A minibinder against an Alcaligenes DUF2946 protein

The surface this binder covers on its target, a DUF2946 domain-containing protein from Alcaligenes, is made of helices, strands and loops, with aromatic and aliphatic side chains lying among polar groups. The binder has 77 residues and meets it through its first strand, its first helix and nearby loops.

Target: MDAAVMDAMKKWPNVPAVSGYISLDQSGHWRHHPAGDANQHPGKVGERIAHQGLLAFFNRNYQADEQGRWFIQNGPQRVYVRLDAAPLIVSLAQDQAHLQDHTGRPVETIQAWYISAEGRLYLRTSAGPALLAGRDVPALLEQLRTDQHGLESLDLEQAQRSEGWSLPAYPQACSLTVWSSCVSPAEELAYIVLPEPDPI

Starting binder: SDRLIYVLNLDGVTFHLEAAPGQPARPNLFPRFVSALQRLERSGIELAAGDEIRVVFDGDAVYFYRADDNRLIARFR

Here is the predicted structure of the unmutated complex.
Amino acid sequence: MDAAVMDAMKKWPNVPAVSGYISLDQSGHWRHHPAGDANQHPGKVGERIAHQGLLAFFNRNYQADEQGRWFIQNGPQRVYVRLDAAPLIVSLAQDQAHLQDHTGRPVETIQAWYISAEGRLYLRTSAGPALLAGRDVPALLEQLRTDQHGLESLDLEQAQRSEGWSLPAYPQACSLTVWSSCVSPAEELAYIVLPEPDPI
Amino acid sequence: SDRLIYVLNLDGVTFHLEAAPGQPARPNLFPRFVSALQRLERSGIELAAGDEIRVVFDGDAVYFYRADDNRLIARFR
């Protein structure tokens, strides 16, 4: 209830932000780390959050600050999220044509595509940087093309950028960049994988 | 208690997060609530829309009570 949440916030107005308790994995699953040590142990997966009310709460309160730190807004408290791959994990919707993110929101626009050296498919969306879920990569690659050719025309071992790429459901064309192995997706797409609160 | 810190509504269930008397409010209470709620769900205890639950943090322990009659539902350490 909005009024009850606002009332509680007034009773504890100086709630410090926290980090290290929540992570988002590369499949789009929310994970928790009871010891609060997720940022010190980036290889630890955490326990999957399965409670539907918590998932809905996380999904509707998830956002970024201007520094590229992603967090869950819990009333006055920011709960910073460790990102195992990207801040948004997108997948094909039931129509097998449109994309939706892990919070259940549709992807409205696609601004750019990226292929990492490991074969991951990243994108910029109007909602932020994203990774395509691995299970949907084959189907998505069959749809992603220019007027002239599909991805089979690219040498994926050569760093390059080309224009004119679109999907049938997203016809506005945009760039596709093949990254070299030295590129950090987080640096290139401006998000922080191990976010921490500002110092007090 | 007058140590009420948070009120959350999750799928129509209202949770009142409280620190026990003599306990300071701590910034990790919400993360601890997340963990405790996961444990409550795994225990098979079902809550329904409209339920009001007190969640009391007392040292390392977390207690769940029904708010209407203060019946203890669960305790986790």
């Amino acid at each position: 209830m909005d009024a009850a949440v606002m009332d509680a916030m007034k009773k504890w107005p100086n709630v410090p932000a926290v980090s290290g308790y929540i992570s988002l994995d590369q499949s789009g699953h929310w994970r928790h780390h009871p010891a609060g040590d997720a940022n010190q142990h980036p290889g630890k997966v955490g326990e999957r959050i399965a409670h539907q009310g918590l998932l809905a709460f996380f999904n509707r309160n998830y956002q970024a600050d201007e520094q590229g730190r992603w967090f869950i807004q819990n009333g006055p408290q920011r709960v910073y999220v460790r990102l195992d791959a990207a801040p948004l994990i997108v997948s094909l919707a039931q129509d097998q044509a449109h994309l939706q993110d892990h919070t259940g929101r549709p992807v409205e626009t696609i601004q750019a595509w990226y292929i990492s050296a490991e074969g991951r498919l990243y994108l910029r969306t109007s909602a932020g940087p994203a990774l395509l879920a691995g299970r949907d990569v084959p189907a998505l690659l069959e749809q992603l093309r220019t007027d002239q050719h599909g991805l089979e025309s690219l040498d994926l071992e050569q760093a390059q950028r080309s224009e004119g790429w679109s999907l049938p459901a997203y016809p506005q064309a945009c760039s596709l960049t093949v990254w070299s192995s030295c590129v950090s997706p987080a640096e290139e797409l401006a998000y922080i994988v191990l976010p921490e609160p500002d110092p007090i | 208690s007058d140590r009420l810190i948070y009120v959350l509504n999750l799928d129509g269930v209202t949770f009142h997060l409280e620190a026990a008397p003599g306990q300071p409010a701590r910034p990790n209470l919400f993360p601890r609530f997340v963990s405790a709620l996961q444990r409550l769900e795994r225990s098979g205890i079902e809550l329904a829309a409209g339920d009001e639950i007190r969640v009391v943090f007392d040292g390392d322990a977390v207690y769940f009570y029904r708010a209407d009659d203060n019946r203890l539902i669960a305790r986790f350490r």

All structures and binding effects here are model predictions, and experiments might show otherwise. Each candidate is compared with the reference, the best design so far, which begins as the starting binder. Edits always refer to binder residues.

1. The first candidate combines L8M, L37E and R42M. On the strand, L8 rests against the target's F57. On the helix, L37 meets the target's H51 and L54, and R42 grazes its E47. The candidate is predicted to underperform the reference by a wide margin, and no reliable complex emerges. A charge replacing a packed leucine is a plausible cause, though the edits cannot be separated.

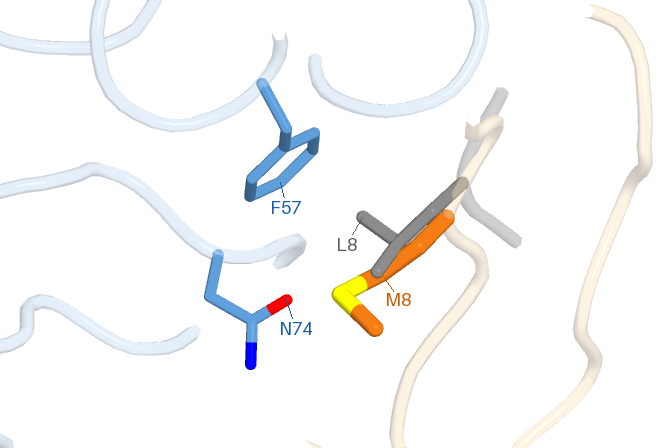
L8M beside target F57 and N74, with the old side chain gray, the new one orange and target residues blue. Throughout, dashed lines are the polar contacts of just the one model drawn; a bond that most other predictions lack is treated as absent in the text.

2. Next come D11N, V34F and S35T. Loop residue D11 contacts the target's G53 and hydrogen-bonds to its backbone. In the helix, V34 sits against target H32 and L54, while S35 brushes H32 and P34. Relative to the reference, the edits make the predicted interaction much weaker, leaving the binder's placement uncertain. Phenylalanine may be too large for the space valine fills.

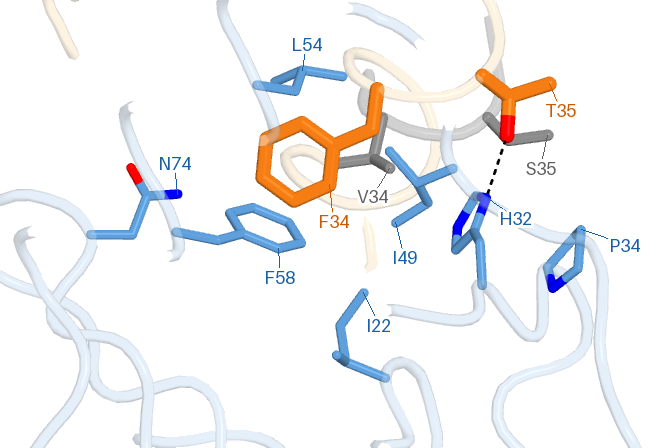
V34F and S35T near target H32, P34 and L54.

3. This candidate carries R26N, F30L, Q38E and R42E. R26 and R42 only skim the target's W12 and E47, respectively. Helix residue F30 nestles among target F57, F58, N74 and V79, and Q38 lies against H32 and I49 while hydrogen-bonding to the backbone of R48, A50 and H51. The predicted effect on binding is strongly negative, with no dependable pose. Leucine offers less surface than phenylalanine, and glutamate lacks glutamine's hydrogen-bond donor; either could matter.

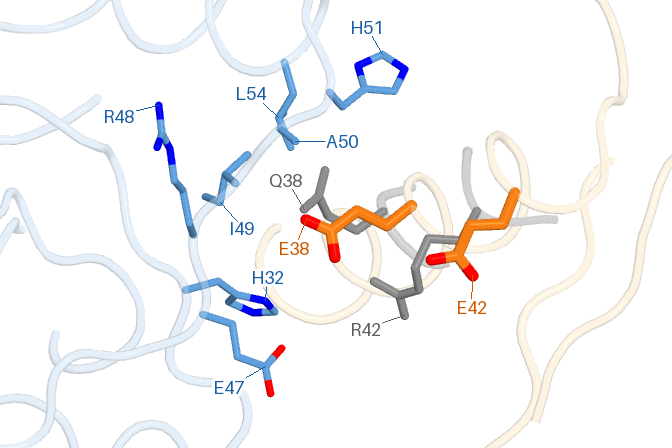
Q38E and R42E beside target H32 and the loop from E47 to H51.

4. L8M is now paired with L37I, replacing the leucines that touch target F57 and target H51 and L54. With the reference as the baseline, the pair lowers predicted affinity. Both new residues keep those partners, and Y6 and P31 gain contacts with target V15 and H32. However, Q38 loses its bonds to the target backbone at R48 and H51, and D11 stops packing against G53. A small shift in how the helix sits may be responsible.

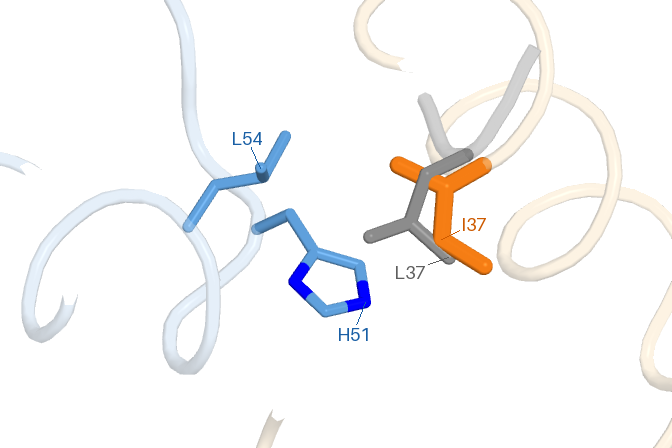
L37I against target H51 and L54.

5. The edits are I5M, P31F and V34W. Strand residue I5 leans on the target's W12, helix residue P31 on its Y21, and V34 on its H32 and L54. The binder bearing them falls far behind the reference in predicted binding and finds no convincing position. As in candidate 2, an aromatic residue at 34 may crowd the interface.

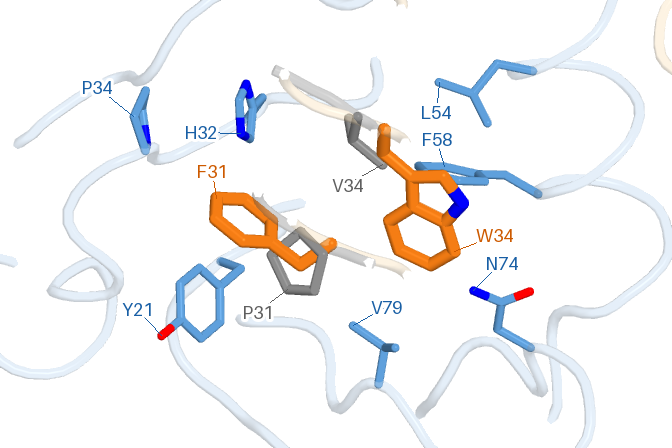
V34W and P31F among target Y21, H32, L54 and F58.

6. Here the edits are D2T, I5L and N28D. D2 has no lasting target contact, I5 lies on target W12, and N28, at the start of the helix, meets target Y21. The edits make the predicted interaction stronger, and all three pass into the new reference. T2 stays clear of the target, L5 lightly touches A8 and W12, D28 grazes Y21, and Y6 gains a hydrogen bond to target N74. These contacts explain little, although aspartate often stabilizes the start of a helix.

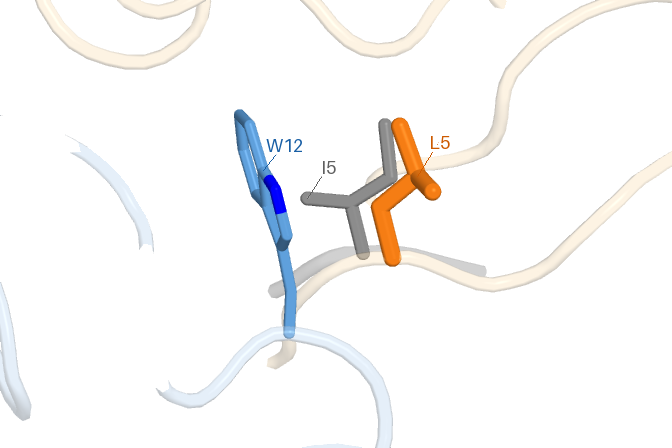
I5L next to target W12.

7. Y6A is combined with Q38E. On the strand, Y6 lies against the target's N74 and hydrogen-bonds to it and to the backbone of N74 and G75. Q38 bonds to the backbone of the target's R48 loop and touches I49. The computed effect on binding is sharply negative, and the pose is unresolved. Alanine cannot make side-chain hydrogen bonds, and glutamate cannot donate them to backbone carbonyls, so both sites may suffer.

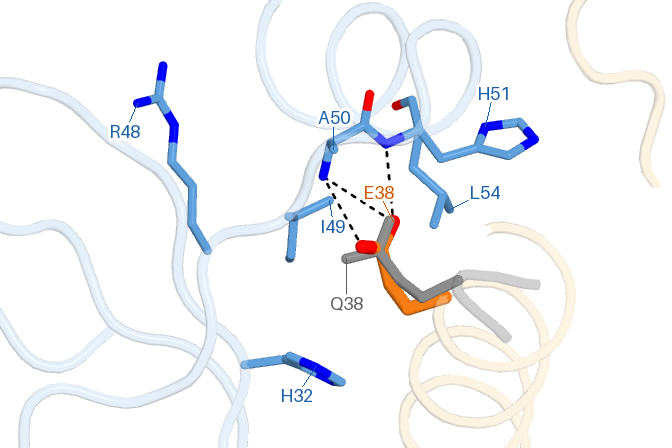
Q38E facing target R48, I49, A50 and H51.

8. This candidate has A25Y, F30E and E52Q. Loop residue A25 touches the target's W12, F30 occupies the site beside target F57 and F58, and E52, on the third strand, makes no consistent contact. The edits greatly lower predicted affinity, and no trustworthy complex forms. Placing a carboxylate among those aromatic rings is probably costly, and tyrosine may not fit at 25.

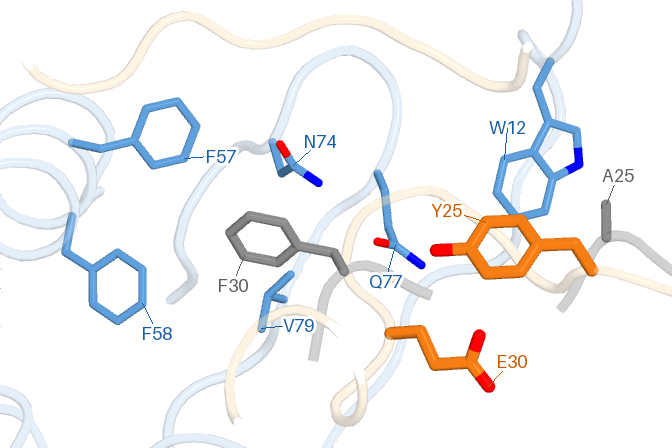
F30E and A25Y, overlaid on the earlier design's pose, with target W12, F57, F58 and V79.

9. L4F and E41D alter a strand residue that brushes target K11 and a helix residue that rests on target H51. The binder bearing them is predicted to perform like the reference, which is kept. F4 lies more fully against K11, D41 still reaches H51, and R42 forms a salt bridge with target E47. Extra contacts, perhaps because they are peripheral, need not bring a gain.

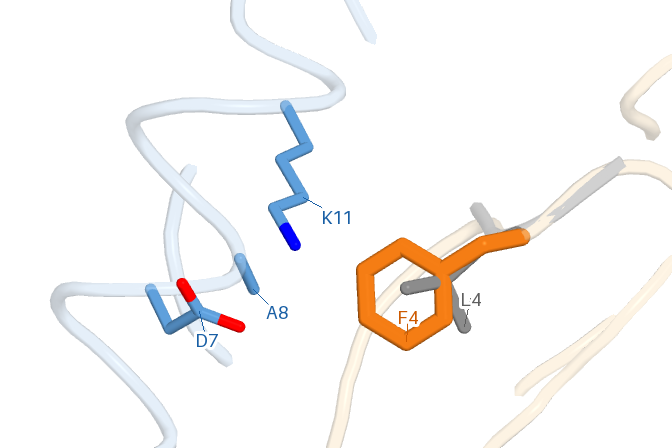
L4F near target D7, A8 and K11.

10. L4G comes with F30Y. L4 has only its light contact with target K11, whereas F30 is surrounded by target F57, F58, N74 and V79. The pair makes the modelled interaction much weaker, with no settled pose. The site may have no room for tyrosine's hydroxyl, but glycine could also destabilize the binder's strand.

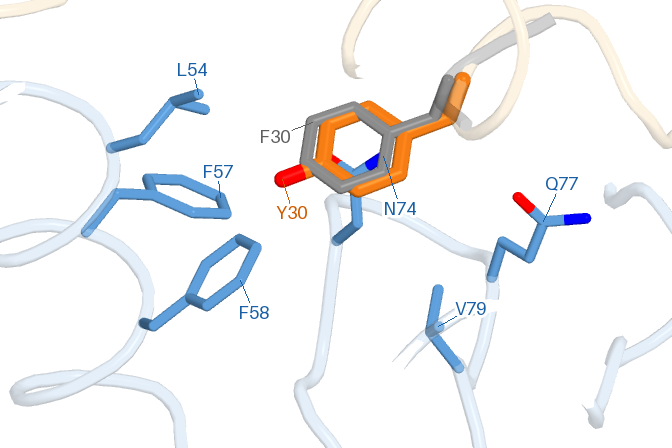
F30Y among target F57, F58, N74 and V79.

11. The next edits are Y6Q and R26E. Y6 engages the target's N74 and G75, and loop residue R26 skims its W12. The predicted effect on binding is positive, and this candidate becomes the reference. Q6 keeps a hydrogen bond to N74, E26 still skims W12, and R42 pairs with target E47. The ring at 6 is evidently dispensable. The salt bridge is a doubtful explanation, since candidate 9 gains it without improving.

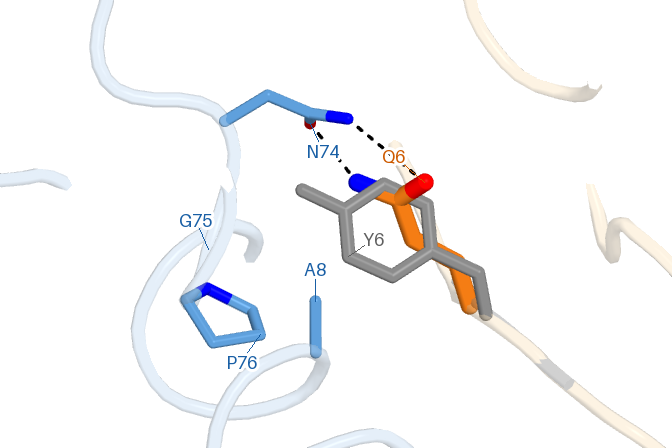
Y6Q beside target N74, G75 and P76.

12. L8F, D11L, F30L and P31I are made together. L8 touches target F57, D11 bonds to target G53, F30 fills its aromatic site, and P31 rests on target Y21. Against the reference, they cut predicted affinity steeply. F8, L11 and I31 add contacts with target N74, Q52 and I22, respectively, but L11 loses the hydrogen bond and L30 keeps only N74. Binder A25 and P27 also leave target W12 and P16. The underfilled site at 30 is a likely contributor.

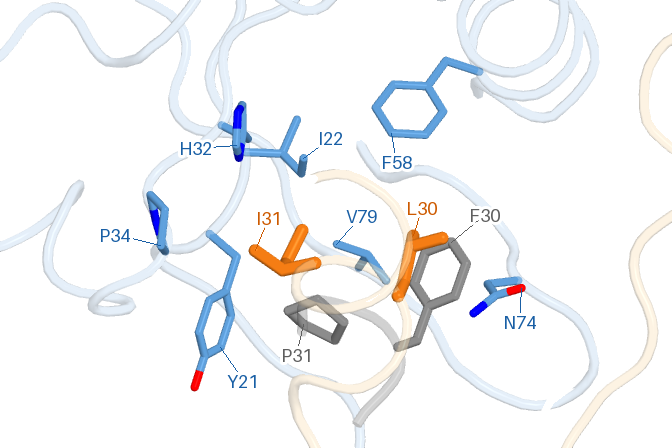
F30L and P31I with target Y21, I22, F58, N74 and V79.

13. A25W accompanies F30L, changing the alanine on target W12 and the ring beside target F57 and F58. This binder is predicted to underperform the reference badly. W25 meets target V15 instead, and L30 again retains only N74. V34 gains target I49, while L5 and P27 lose W12 and P16. The recurring losses suggest that leucine cannot stand in for the ring, though tryptophan may share the blame.

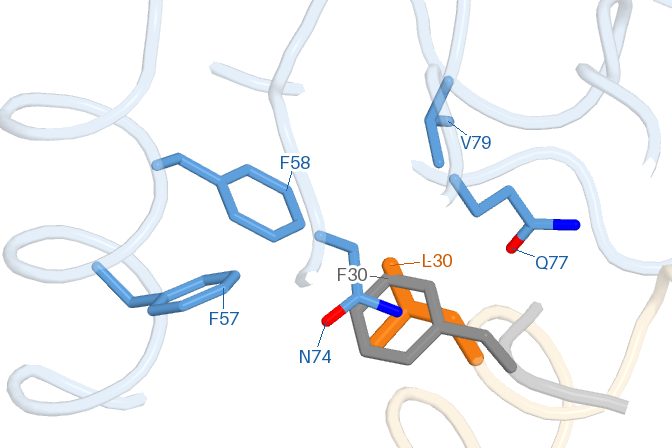
F30L with target F57, F58, N74 and V79.

14. The edits are V7I and Q38N. Strand residue V7 grazes target A4, and Q38 touches target I49 and bonds to the backbone of R48 and H51. They make the predicted interaction neither stronger nor weaker, so the reference stands. I7 brushes target A4 and K11, and N38 hydrogen-bonds to H32 and the backbone of R48 and A50. D11 and F30 lose packing against target G53 and F58. The shorter amide seems able to do glutamine's job.

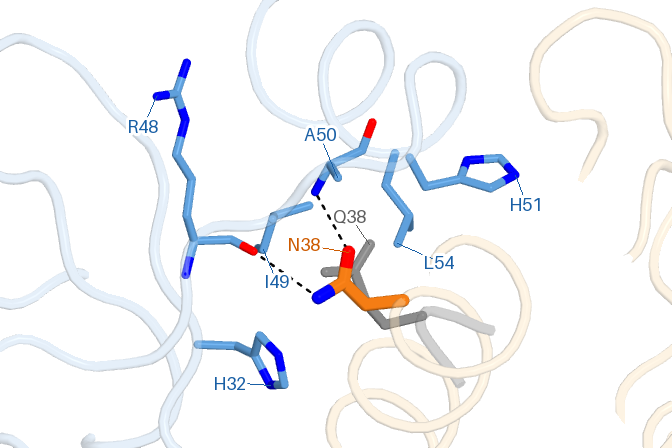
Q38N beside target H32, R48 and A50.

15. This candidate joins D11E, P27E and Q38K. D11 bonds to target G53, and Q38 to the target's R48 loop. Loop residue P27 lies on target P16 and makes a backbone hydrogen bond to Q77. The predicted effect on binding is strongly negative, and the binder cannot be placed reliably. Position 38 may need a neutral amide, and removing proline may loosen the binder's loop.

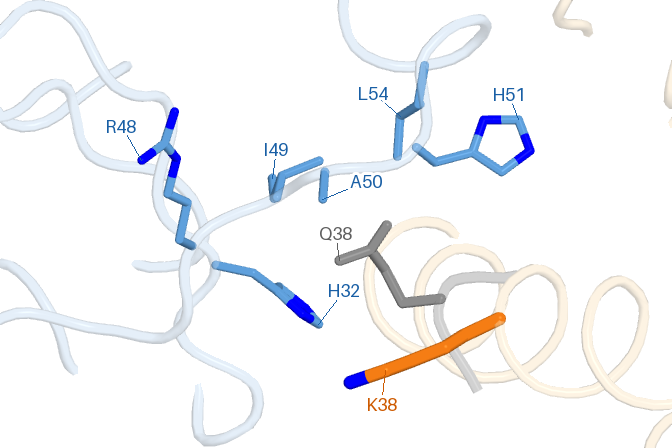
Q38K facing the target loop from R48 to H51.

16. P27M, F30W and P31W replace the residues on target P16 and Q77, in the aromatic site, and on target Y21. Together they lower predicted affinity a great deal. M27 merely grazes Q77, W30 keeps F57, F58 and N74 but loses V79, and W31 stays on Y21. Lost proline contacts and added bulk are both plausible causes.

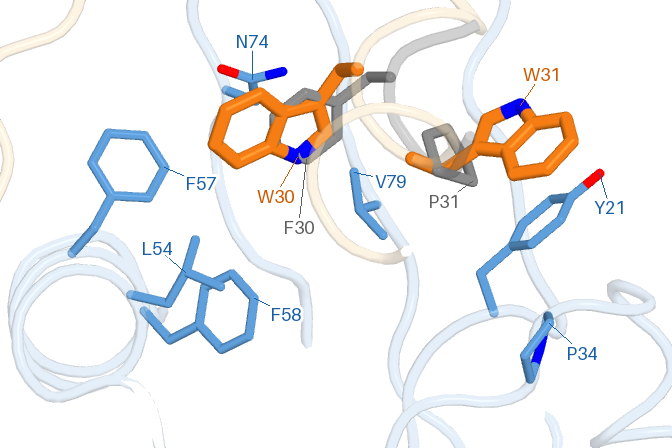
F30W and P31W among target Y21, F57, F58 and N74.

17. L8T and L10I alter the strand, where both leucines meet target F57 and L10 also covers G53 and L54. The binder bearing them is predicted to match the reference and is not adopted. I10 keeps its partners, and T8 trades F57 for a hydrogen bond to target N74. Q6 moves from N74 to target Q77 and V15, P27 gains V18, and Q38 loses its bonds to R48 and H51. Gains and losses appear to cancel.

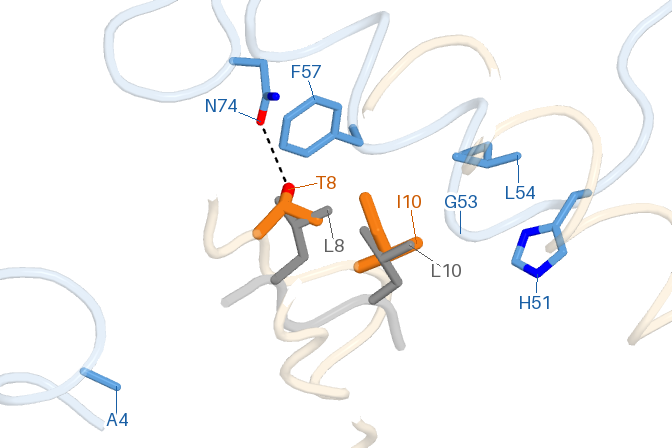
L10I and L8T near target G53, L54, F57 and N74.

18. The edits are D11E, F15Y, L29N and P31L. D11 bonds to target G53 and P31 rests on target Y21; F15, on the second strand, and L29, in the helix, have no regular contact. The predicted interaction becomes stronger, and this candidate takes over as the reference. L31 spreads across target Y21, I22 and V79, and its backbone bonds to H32. E11 gives up the hydrogen bond and lies on target Q52 and G53, while Y15 and N29 graze H51 and W12. L5 loses target W12, and F30 loses V79. Leucine's broader packing may help, but no edit is isolated.

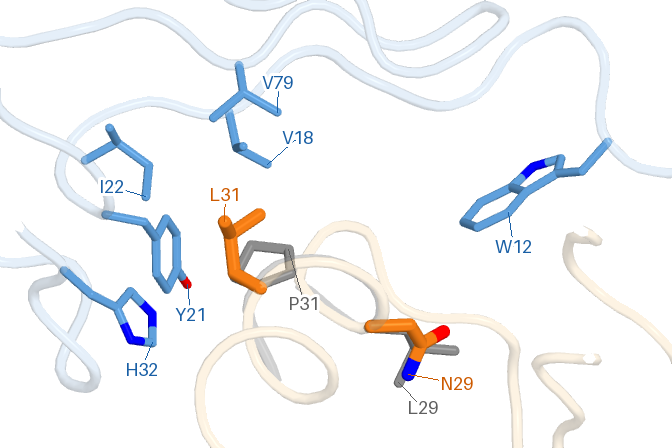
P31L and L29N with target W12, Y21, I22, H32 and V79.

Candidate 18 is the best design overall, with a confidently modelled interface and predicted binding far better than at the start. It carries D2T, I5L, N28D, Y6Q, R26E, D11E, F15Y, L29N and P31L.

Final binder: STRLLQVLNLEGVTYHLEAAPGQPAEPDNFLRFVSALQRLERSGIELAAGDEIRVVFDGDAVYFYRADDNRLIARFR

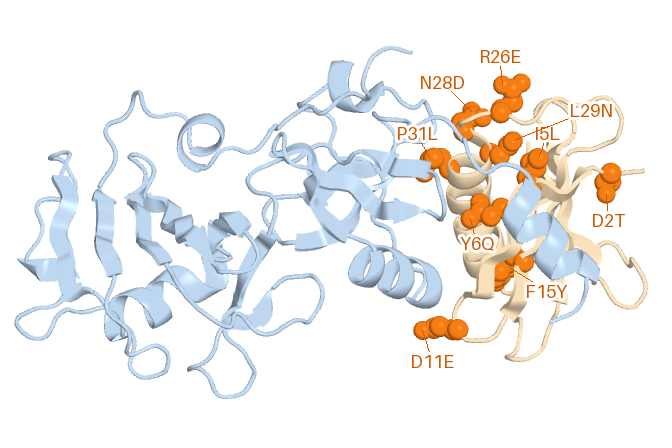
The final complex, with the target pale blue, the binder pale orange and side chains that differ from the start as orange spheres.

Every candidate combines edits, so preferences at single positions are inferences. The predictions favor phenylalanine at binder position 30, against target F57, F58 and N74, and a neutral amide at 38, hydrogen-bonding to the target's R48 loop. Around target L54 they favor aliphatic side chains: leucine or isoleucine at 10, valine at 34 and leucine at 37. They also favor leucine at 31 over target Y21, I22 and V79, proline at 27 on target P16, alanine at 25 on target W12, and glutamine at 6 near target N74. Binder positions 11 and 41 accept either acidic residue.

The changes to avoid are those seen only in candidates with much poorer predicted binding: any tested replacement of F30 or P27, a charge at 37 or 38, and aromatic bulk at 25, 31 or 34.